A lysine on one helix of the target projects into the binding site, with acidic residues and a patch of nonpolar side chains nearby. The target is a PemK/MazF family toxin of a type II toxin-antitoxin system from an unclassified Cenarchaeum, and the binder is a nanobody.

Target sequence: MLPFPFYDLQRRKARPAIIMSNDKYNERSEDVVAVPLTSNLWPSEYSMPVTSLDMEYGELVMDSNVRIDKVFSVEKRIISRRIGRVDKKTHTAIRKLLFAFTK

Starting nanobody: QVQLQESGGGLVQAGGSLRLSCAASGSISDDNRMGWYRQAPGKQRELVAHSWDDGKTRYADSVKGRFTISRDNAKNTVYLQMNSLKPEDTAVYYCNAIIISASRGKAQYWGQGTQVTVSS

Predicted starting complex, target first:
């Protein structure tokens, strides 16, 4: 699972997101499903703090909050570049929170 | 509910060492991450180090090689060994715990903080 920046048209700047859809879906679709990162660190049971230290490789510009409650579909063509990959433990935590969010 | 109790702070001369402890009350059976943040006067709270329950650890660049985080899962306690302390390490150190549950979502807890003062 890889974070990618996407352009946030409402804020007129790129925002990172973590791709959550699996490889089979991503290969066959023009879209991916992702969860966004924000610099707003307000607490929520459906969010997860992530820093550059939680990356397997790549880096984040600033400490961020993954908003699981804002899961979205996005066209692959608007993904500007690949930032890197979150580590396995963090990715597993995000998956668990996504599961909890749907219950 | 989880309550976090820090101990081990104090005044130490530059080059010295301190060991912080943070004990979590209650039973933690879910995936969890415990760690330390610090906040100096007039500055934003920053991550120092954290440790997942499986032993995965991360450190801020400013403390790598000087600080070591460890944990005793049987006691739900995390430790921060701080060596080669510098005046820049002066801050209130806060224990943080994040518990990840597939049924309840994320729960986050903070301790009250412990003062570390490094004199030159």
């Amino acid at each position: 699972m890889l974070p990618f920046p996407f352009y946030d048209l409402q804020r007129r700047k790129a925002r990172p997101a973590i791709i959550m859809s699996n490889d089979k879906y991503n290969e066959r679709s023009e879209d991916v499903v992702a969860v966004p990162l924000t610099s707003n660190l307000w607490p929520s049971e459906y969010s997860m703090p992530v820093t550059s230290l939680d990356m397997e490789y790549g880096e984040l510009v600033m400490d961020s909050n993954v908003r699981i409650d804002k899961v979205f579909s996005v066209e692959k063509r608007i993904i500007s570049r690949r930032i890197g990959r979150v580590d396995k433990k963090t990715h597993t935590a995000i998956r668990k929170l996504l599961f909890a969010f749907t219950k | 509910q989880v309550q976090l109790q820090e101990s081990g702070g104090g005044l130490v001369q530059a080059g010295g060492s301190l060991r912080l402890s943070c004990a979590a009350s209650g039973s933690i059976s879910d995936d969890n991450r415990m760690g330390w943040y610090r906040q100096a006067p007039g500055k934003q709270r920053e991550l120092v180090a954290h440790s997942w329950d499986d032993g995965k650890t991360r450190y801020a660049d400013s403390v790598k090689g000087r600080f070591t985080i460890s944990r005793d899962n049987a006691k739900n306690t995390v430790y921060l060994q701080m060596n080669s302390l510098k005046p820049e390490d002066t801050a209130v150190y806060y224990c943080n715990a994040i518990i990840i549950s597939a049924s309840r979502g994320k729960a986050q807890y903070w301790g009250q903080g412990t003062q570390v003062t490094v004199s030159s």

All structures, and all gains and losses in binding, are computed rather than measured. Numbering is sequential, not by an antibody scheme. Each round modifies the incumbent, the best design so far.

## Round 1: W52I and D54P

In the binder's CDR2, Trp52 lies against target Met48 and Lys89, and Asp54 against the same lysine. The predicted verdict is strongly detrimental. No reliable complex emerges. Losing the broad indole or constraining the loop with proline could each be responsible.

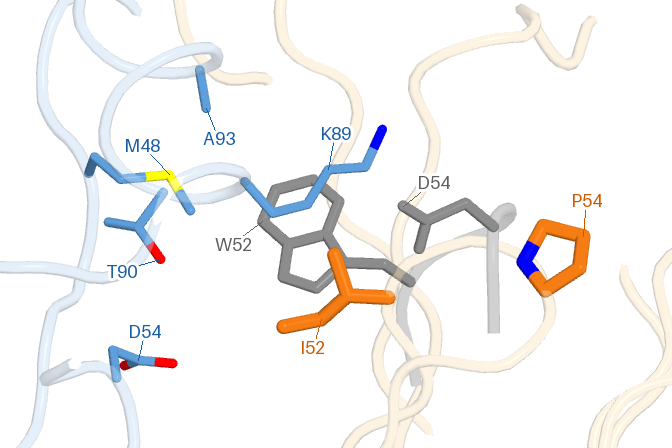
W52I and D54P overlaid on the earlier pose near target Met48 and Lys89, with old side chains gray, new ones orange and target residues blue. Throughout, dashed lines are the polar contacts of just the one model drawn; a bond that most other predictions lack is treated as absent in the text.

## Round 2: W52F and K106A

Trp52 is swapped together with CDR3 Lys106, which hydrogen-bonds to the backbone of target Ser44, Glu45 and Ser47 and rests against Glu45, Ser47 and Leu97. Predicted affinity decreases. Phe52 keeps target Lys89 but loses Met48, while Ala106 retains only the Glu45 and Leu97 contacts. Framework Leu47 gains target Thr51. Either smaller side chain might account for the decline.

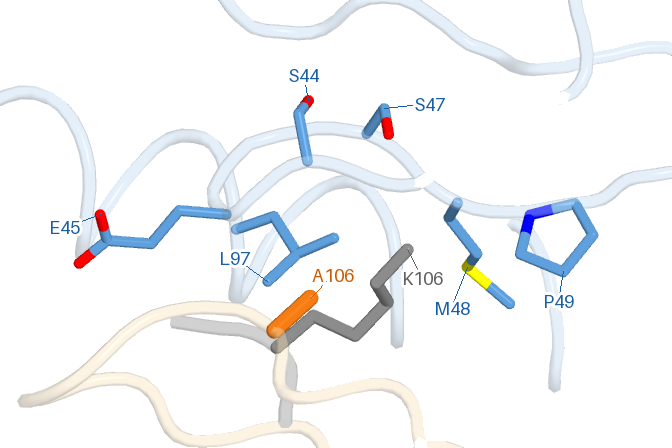
K106A beside target Ser44, Glu45, Ser47 and Leu97.

## Round 3: W52F

This swap alone replaces the indole that meets target Met48 and Lys89. The variant shows much poorer predicted binding, with no dependable pose. An aromatic ring is evidently not enough, and tryptophan's larger surface may matter.

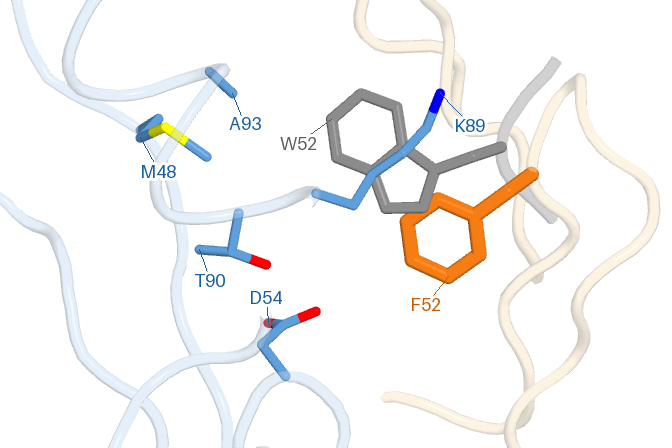
W52F near target Met48, Lys89 and Ala93.

## Round 4: A107M

CDR3 Ala107 has no lasting contact with the target. With methionine, modelled binding improves, and A107M is carried forward. Met107 makes no persistent contact either, so the interface does not explain the gain.

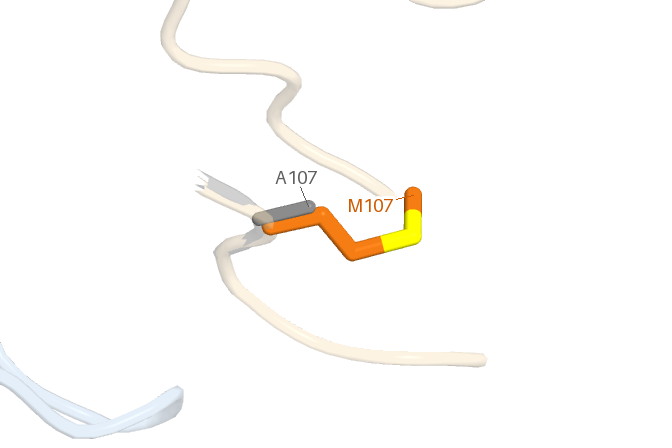
A107M, with no target residue close enough to draw.

## Round 5: K106R

Binder Lys106 engages target Ser44, Glu45, Ser47 and Leu97, with hydrogen bonds to both the backbone and side chain of Ser47. The swap reduces predicted engagement relative to the incumbent. Arg106 loses Ser47 but keeps the others, and binder Arg58 gains a hydrogen bond to the target Met55 backbone. Charge is conserved, so the bulkier guanidinium may simply fit poorly.

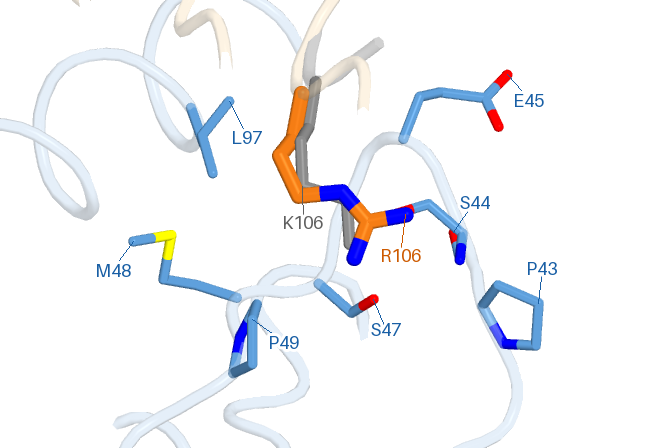
K106R beside target Ser44, Glu45 and Ser47.

## Round 6: Y59Q and G105M

CDR2 Tyr59 grazes target Leu53, and CDR3 Gly105 brushes target Glu45, Tyr46, Leu97 and Ala100. The computed verdict is severely detrimental, and no credible pose remains. A side chain at 105 may crowd those neighbours, although the swaps are not separated.

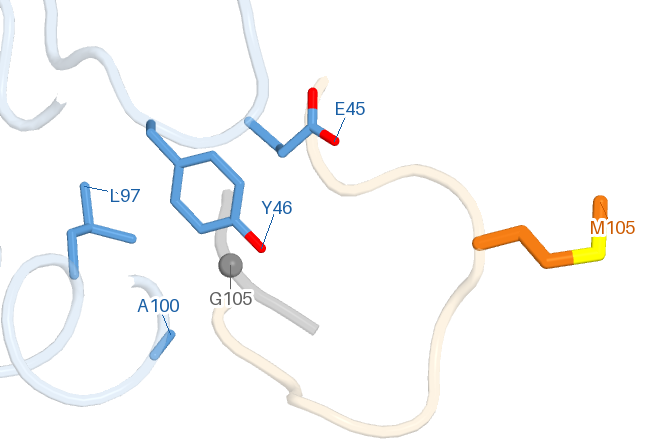
G105M overlaid on the earlier pose among target Glu45, Tyr46, Leu97 and Ala100.

## Round 7: A102T and K106A

CDR3 Ala102 rests on target Phe99, while Lys106 holds its hydrogen bonds to the Ser44–Ser47 loop. Predicted affinity increases, and both swaps join the incumbent. Thr102 adds packing against target Lys96, and Ala106 keeps the Glu45 backbone bond and its packing on Glu45 and Leu97. Binder Arg58 gains the target Met55 backbone, while Trp52 loses Met48.

Threonine may fill its space better, but neither swap is isolated. The long lysine appears dispensable here, so lost Ser47 bonds are unlikely to explain round 5 alone.

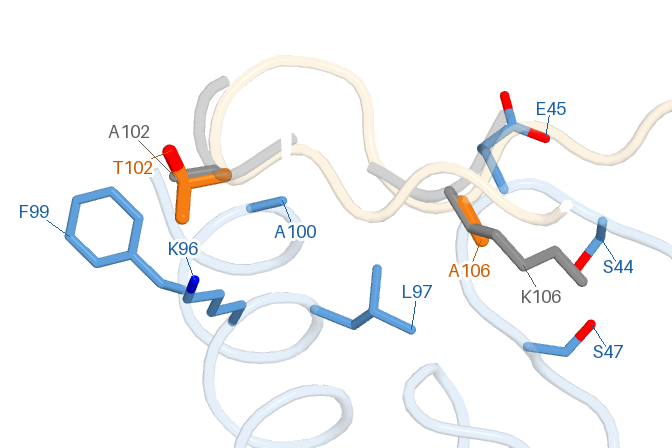
A102T and K106A near target Glu45, Lys96, Leu97 and Phe99.

## Round 8: R33N and D54L

CDR1 Arg33 forms a salt bridge with target Asp54, and the binder's own Asp54 now forms one with target Lys89. The variant shows far poorer modelled binding and no trustworthy pose. Both replacements are neutral, so the loss of either charge pair is a plausible cause.

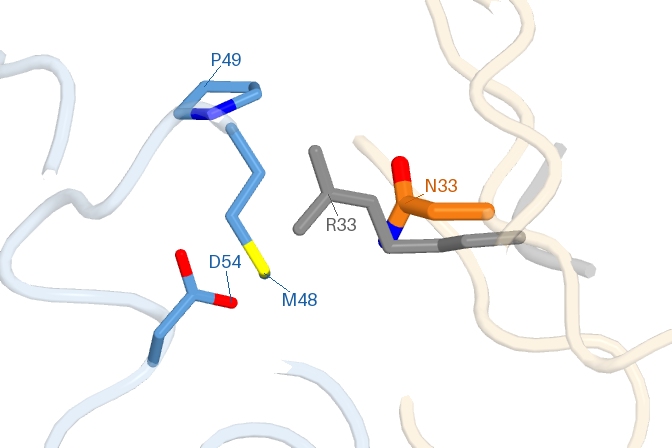
R33N near target Met48, Pro49 and Asp54.

## Round 9: D53W and G105W

CDR2 Asp53 pairs with target Lys89, and Gly105 skims target Glu45, Tyr46, Leu97 and Ala100. Predicted binding deteriorates sharply. The nanobody shifts, and neither tryptophan finds a stable contact. Binder Ile98, Gln108 and Trp110 pick up target Met48, Ser47 and Pro43, respectively, but contacts with target Met55, Asp87 and Lys96 are lost. As in round 6, bulk at 105 is a suspect.

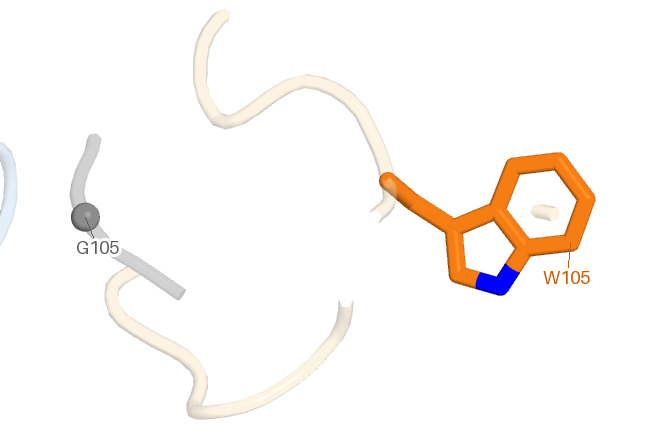
G105W with the old binder overlaid on the new pose, and no target residue close enough to draw.

## Round 10: R33K and D53N

Binder Arg33 and Asp53 form salt bridges with target Asp54 and Lys89, respectively. Predicted engagement improves, and both swaps are kept. Lys33 preserves its bridge, Asn53 has no lasting contact, and binder His50 loses its hydrogen bond to target Asp54. These contacts do not explain the gain, but they suggest that Lys89 can do without an acid at 53.

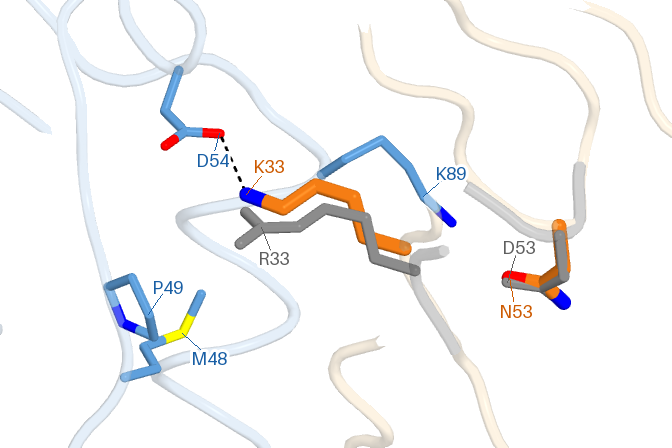
R33K and D53N near target Asp54 and Lys89.

## Round 11: Y59R

Binder Tyr59 only grazes target Leu53. The swap is predicted to be inconsequential and is not kept. Arg59 is equally peripheral, and this tolerance points toward G105M as the likelier problem in round 6.

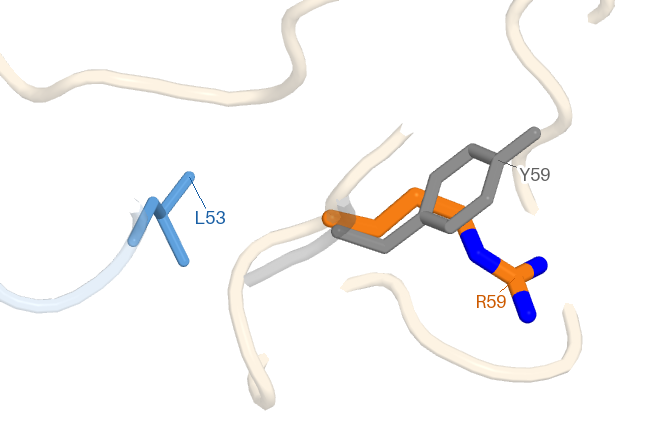
Y59R beside target Leu53.

## Round 12: D54E and I98V

Binder Asp54 packs and pairs with target Lys89, and CDR3 Ile98 sits on target Pro49. Computed affinity decreases greatly. Val98 still meets Pro49, but Glu54 loses the salt bridge and scarcely reaches Lys89. Binder Lys56 and Ala106 also lose their packing on target Asp87 and Glu45, respectively. The longer acid may misplace its charge, though the smaller valine could contribute.

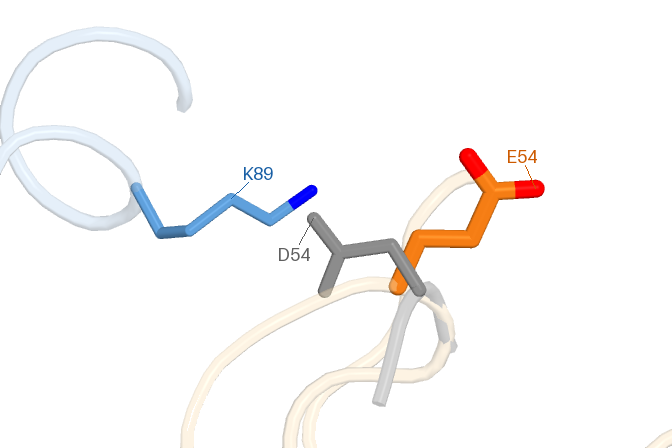
D54E beside target Lys89.

## Round 13: S29F and S103E

CDR1 Ser29 makes no regular contact, and CDR3 Ser103 brushes target Ala100 and Lys103. The variant shows essentially unchanged predicted binding, so the incumbent stays. Phe29 remains unengaged, while Glu103 forms a salt bridge with target Lys103. A pair at the rim may gain little over contact with water.

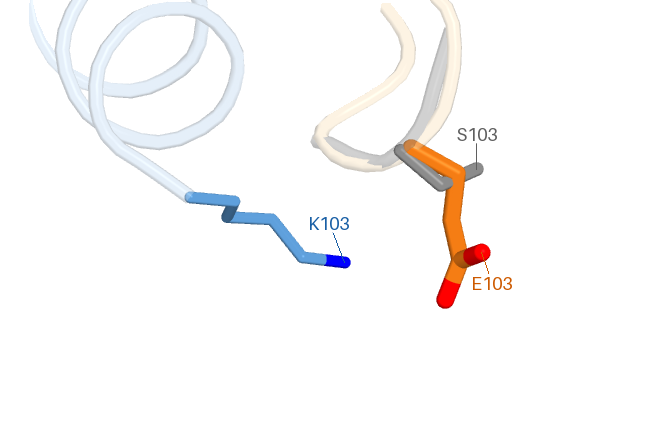
S103E beside target Lys103.

## Round 14: H50F and R104K

CDR2 His50 lies against target Leu53, and CDR3 Arg104 skims target Glu45. Modelled binding stays about level, and neither swap is adopted. Phe50 and Lys104 reproduce these contacts, probably because one preserves a ring and the other a long cationic chain.

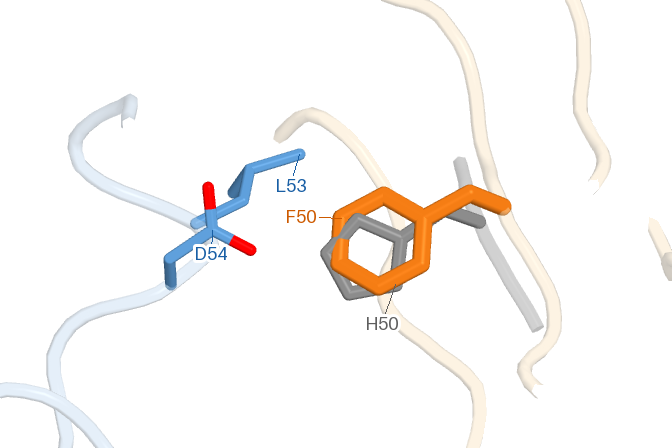
H50F near target Leu53 and Asp54.

## Round 15: W52Q and S101A

Binder Trp52 rests on target Lys89, and CDR3 Ser101 lightly touches target Leu97 and Ala100. Predicted engagement falls far below the incumbent's, with no reliable pose. S101A may contribute, but glutamine lacks the flat surface that can lie along a lysine, and round 3 already implicates this position.

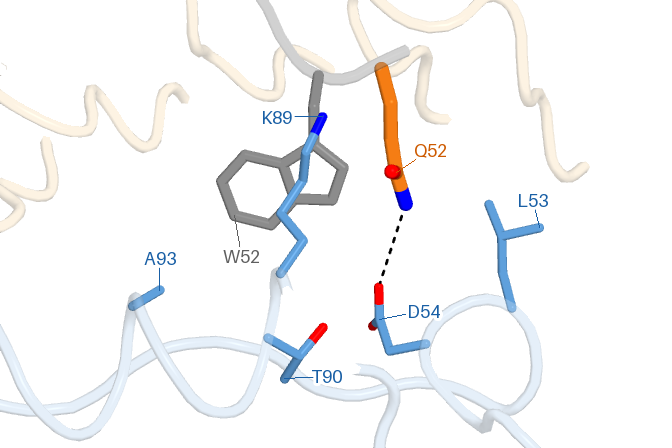
W52Q near target Lys89, Thr90 and Ala93.

## Round 16: K56S and Y59R

CDR2 Lys56 packs against target Asp87, and Tyr59 brushes target Leu53. The computed verdict is roughly neutral, and the incumbent stands. Ser56 gives up Asp87 and only grazes target Lys89, while Arg59 stays marginal. The lost contact seems minor, perhaps because binder Arg58 already pairs with Asp87 in the incumbent.

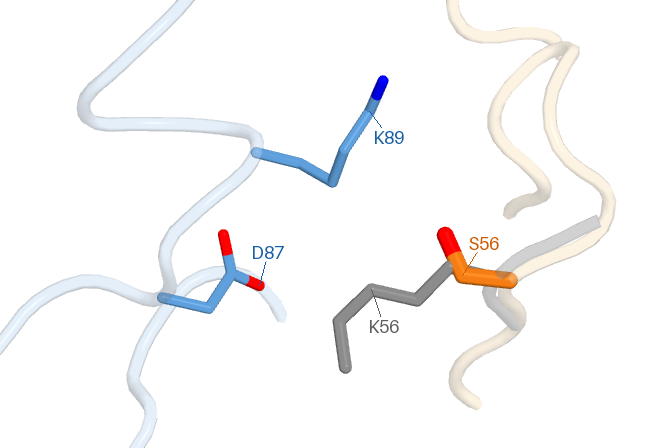
K56S near target Asp87 and Lys89.

## The final design

The best design carries R33K, D53N, A102T, K106A and A107M. It is predicted to bind far better than the start, with a confidently modelled interface.

Final nanobody: QVQLQESGGGLVQAGGSLRLSCAASGSISDDNKMGWYRQAPGKQRELVAHSWNDGKTRYADSVKGRFTISRDNAKNTVYLQMNSLKPEDTAVYYCNAIIISTSRGAMQYWGQGTQVTVSS

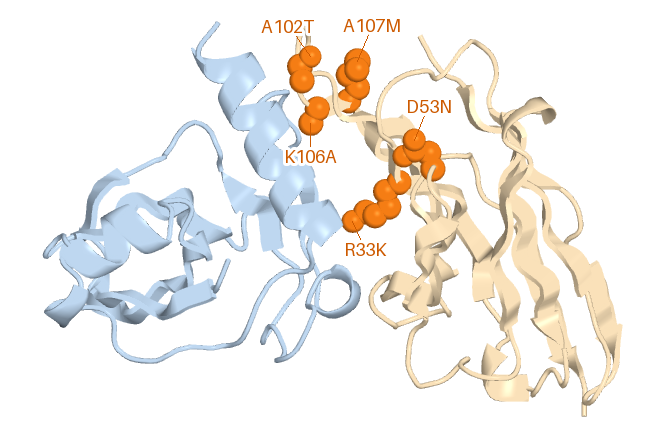
The final complex, with the target pale blue, the binder pale orange and side chains that differ from the start as orange spheres.

## What this target wants

The predictions favor tryptophan at binder position 52 and a short acid at 54, both against target Lys89, and a cation at 33 facing target Asp54. Binder Asp31 and Arg58 add salt bridges to target Lys96 and Asp87, while Leu47 and Ile100 cover nonpolar surface around target Leu53 and Leu97. These four are never varied, so their importance is inferred from contacts.

In CDR3, the models favor isoleucine at 98 on target Pro49, threonine at 102 against target Lys96 and Phe99, and glycine at 105. Alanine suffices at 106, where the backbone bonds to target Glu45, and methionine at 107 helps for reasons unexplained. Binder positions 29, 50, 56, 59, 103 and 104 tolerate the swaps in the neutral rounds.

The predictions argue against replacing Trp52 or placing arginine at 106. On the weaker evidence of paired swaps, they also disfavor altering binder Asp54, neutralizing position 33 or adding bulk at 105.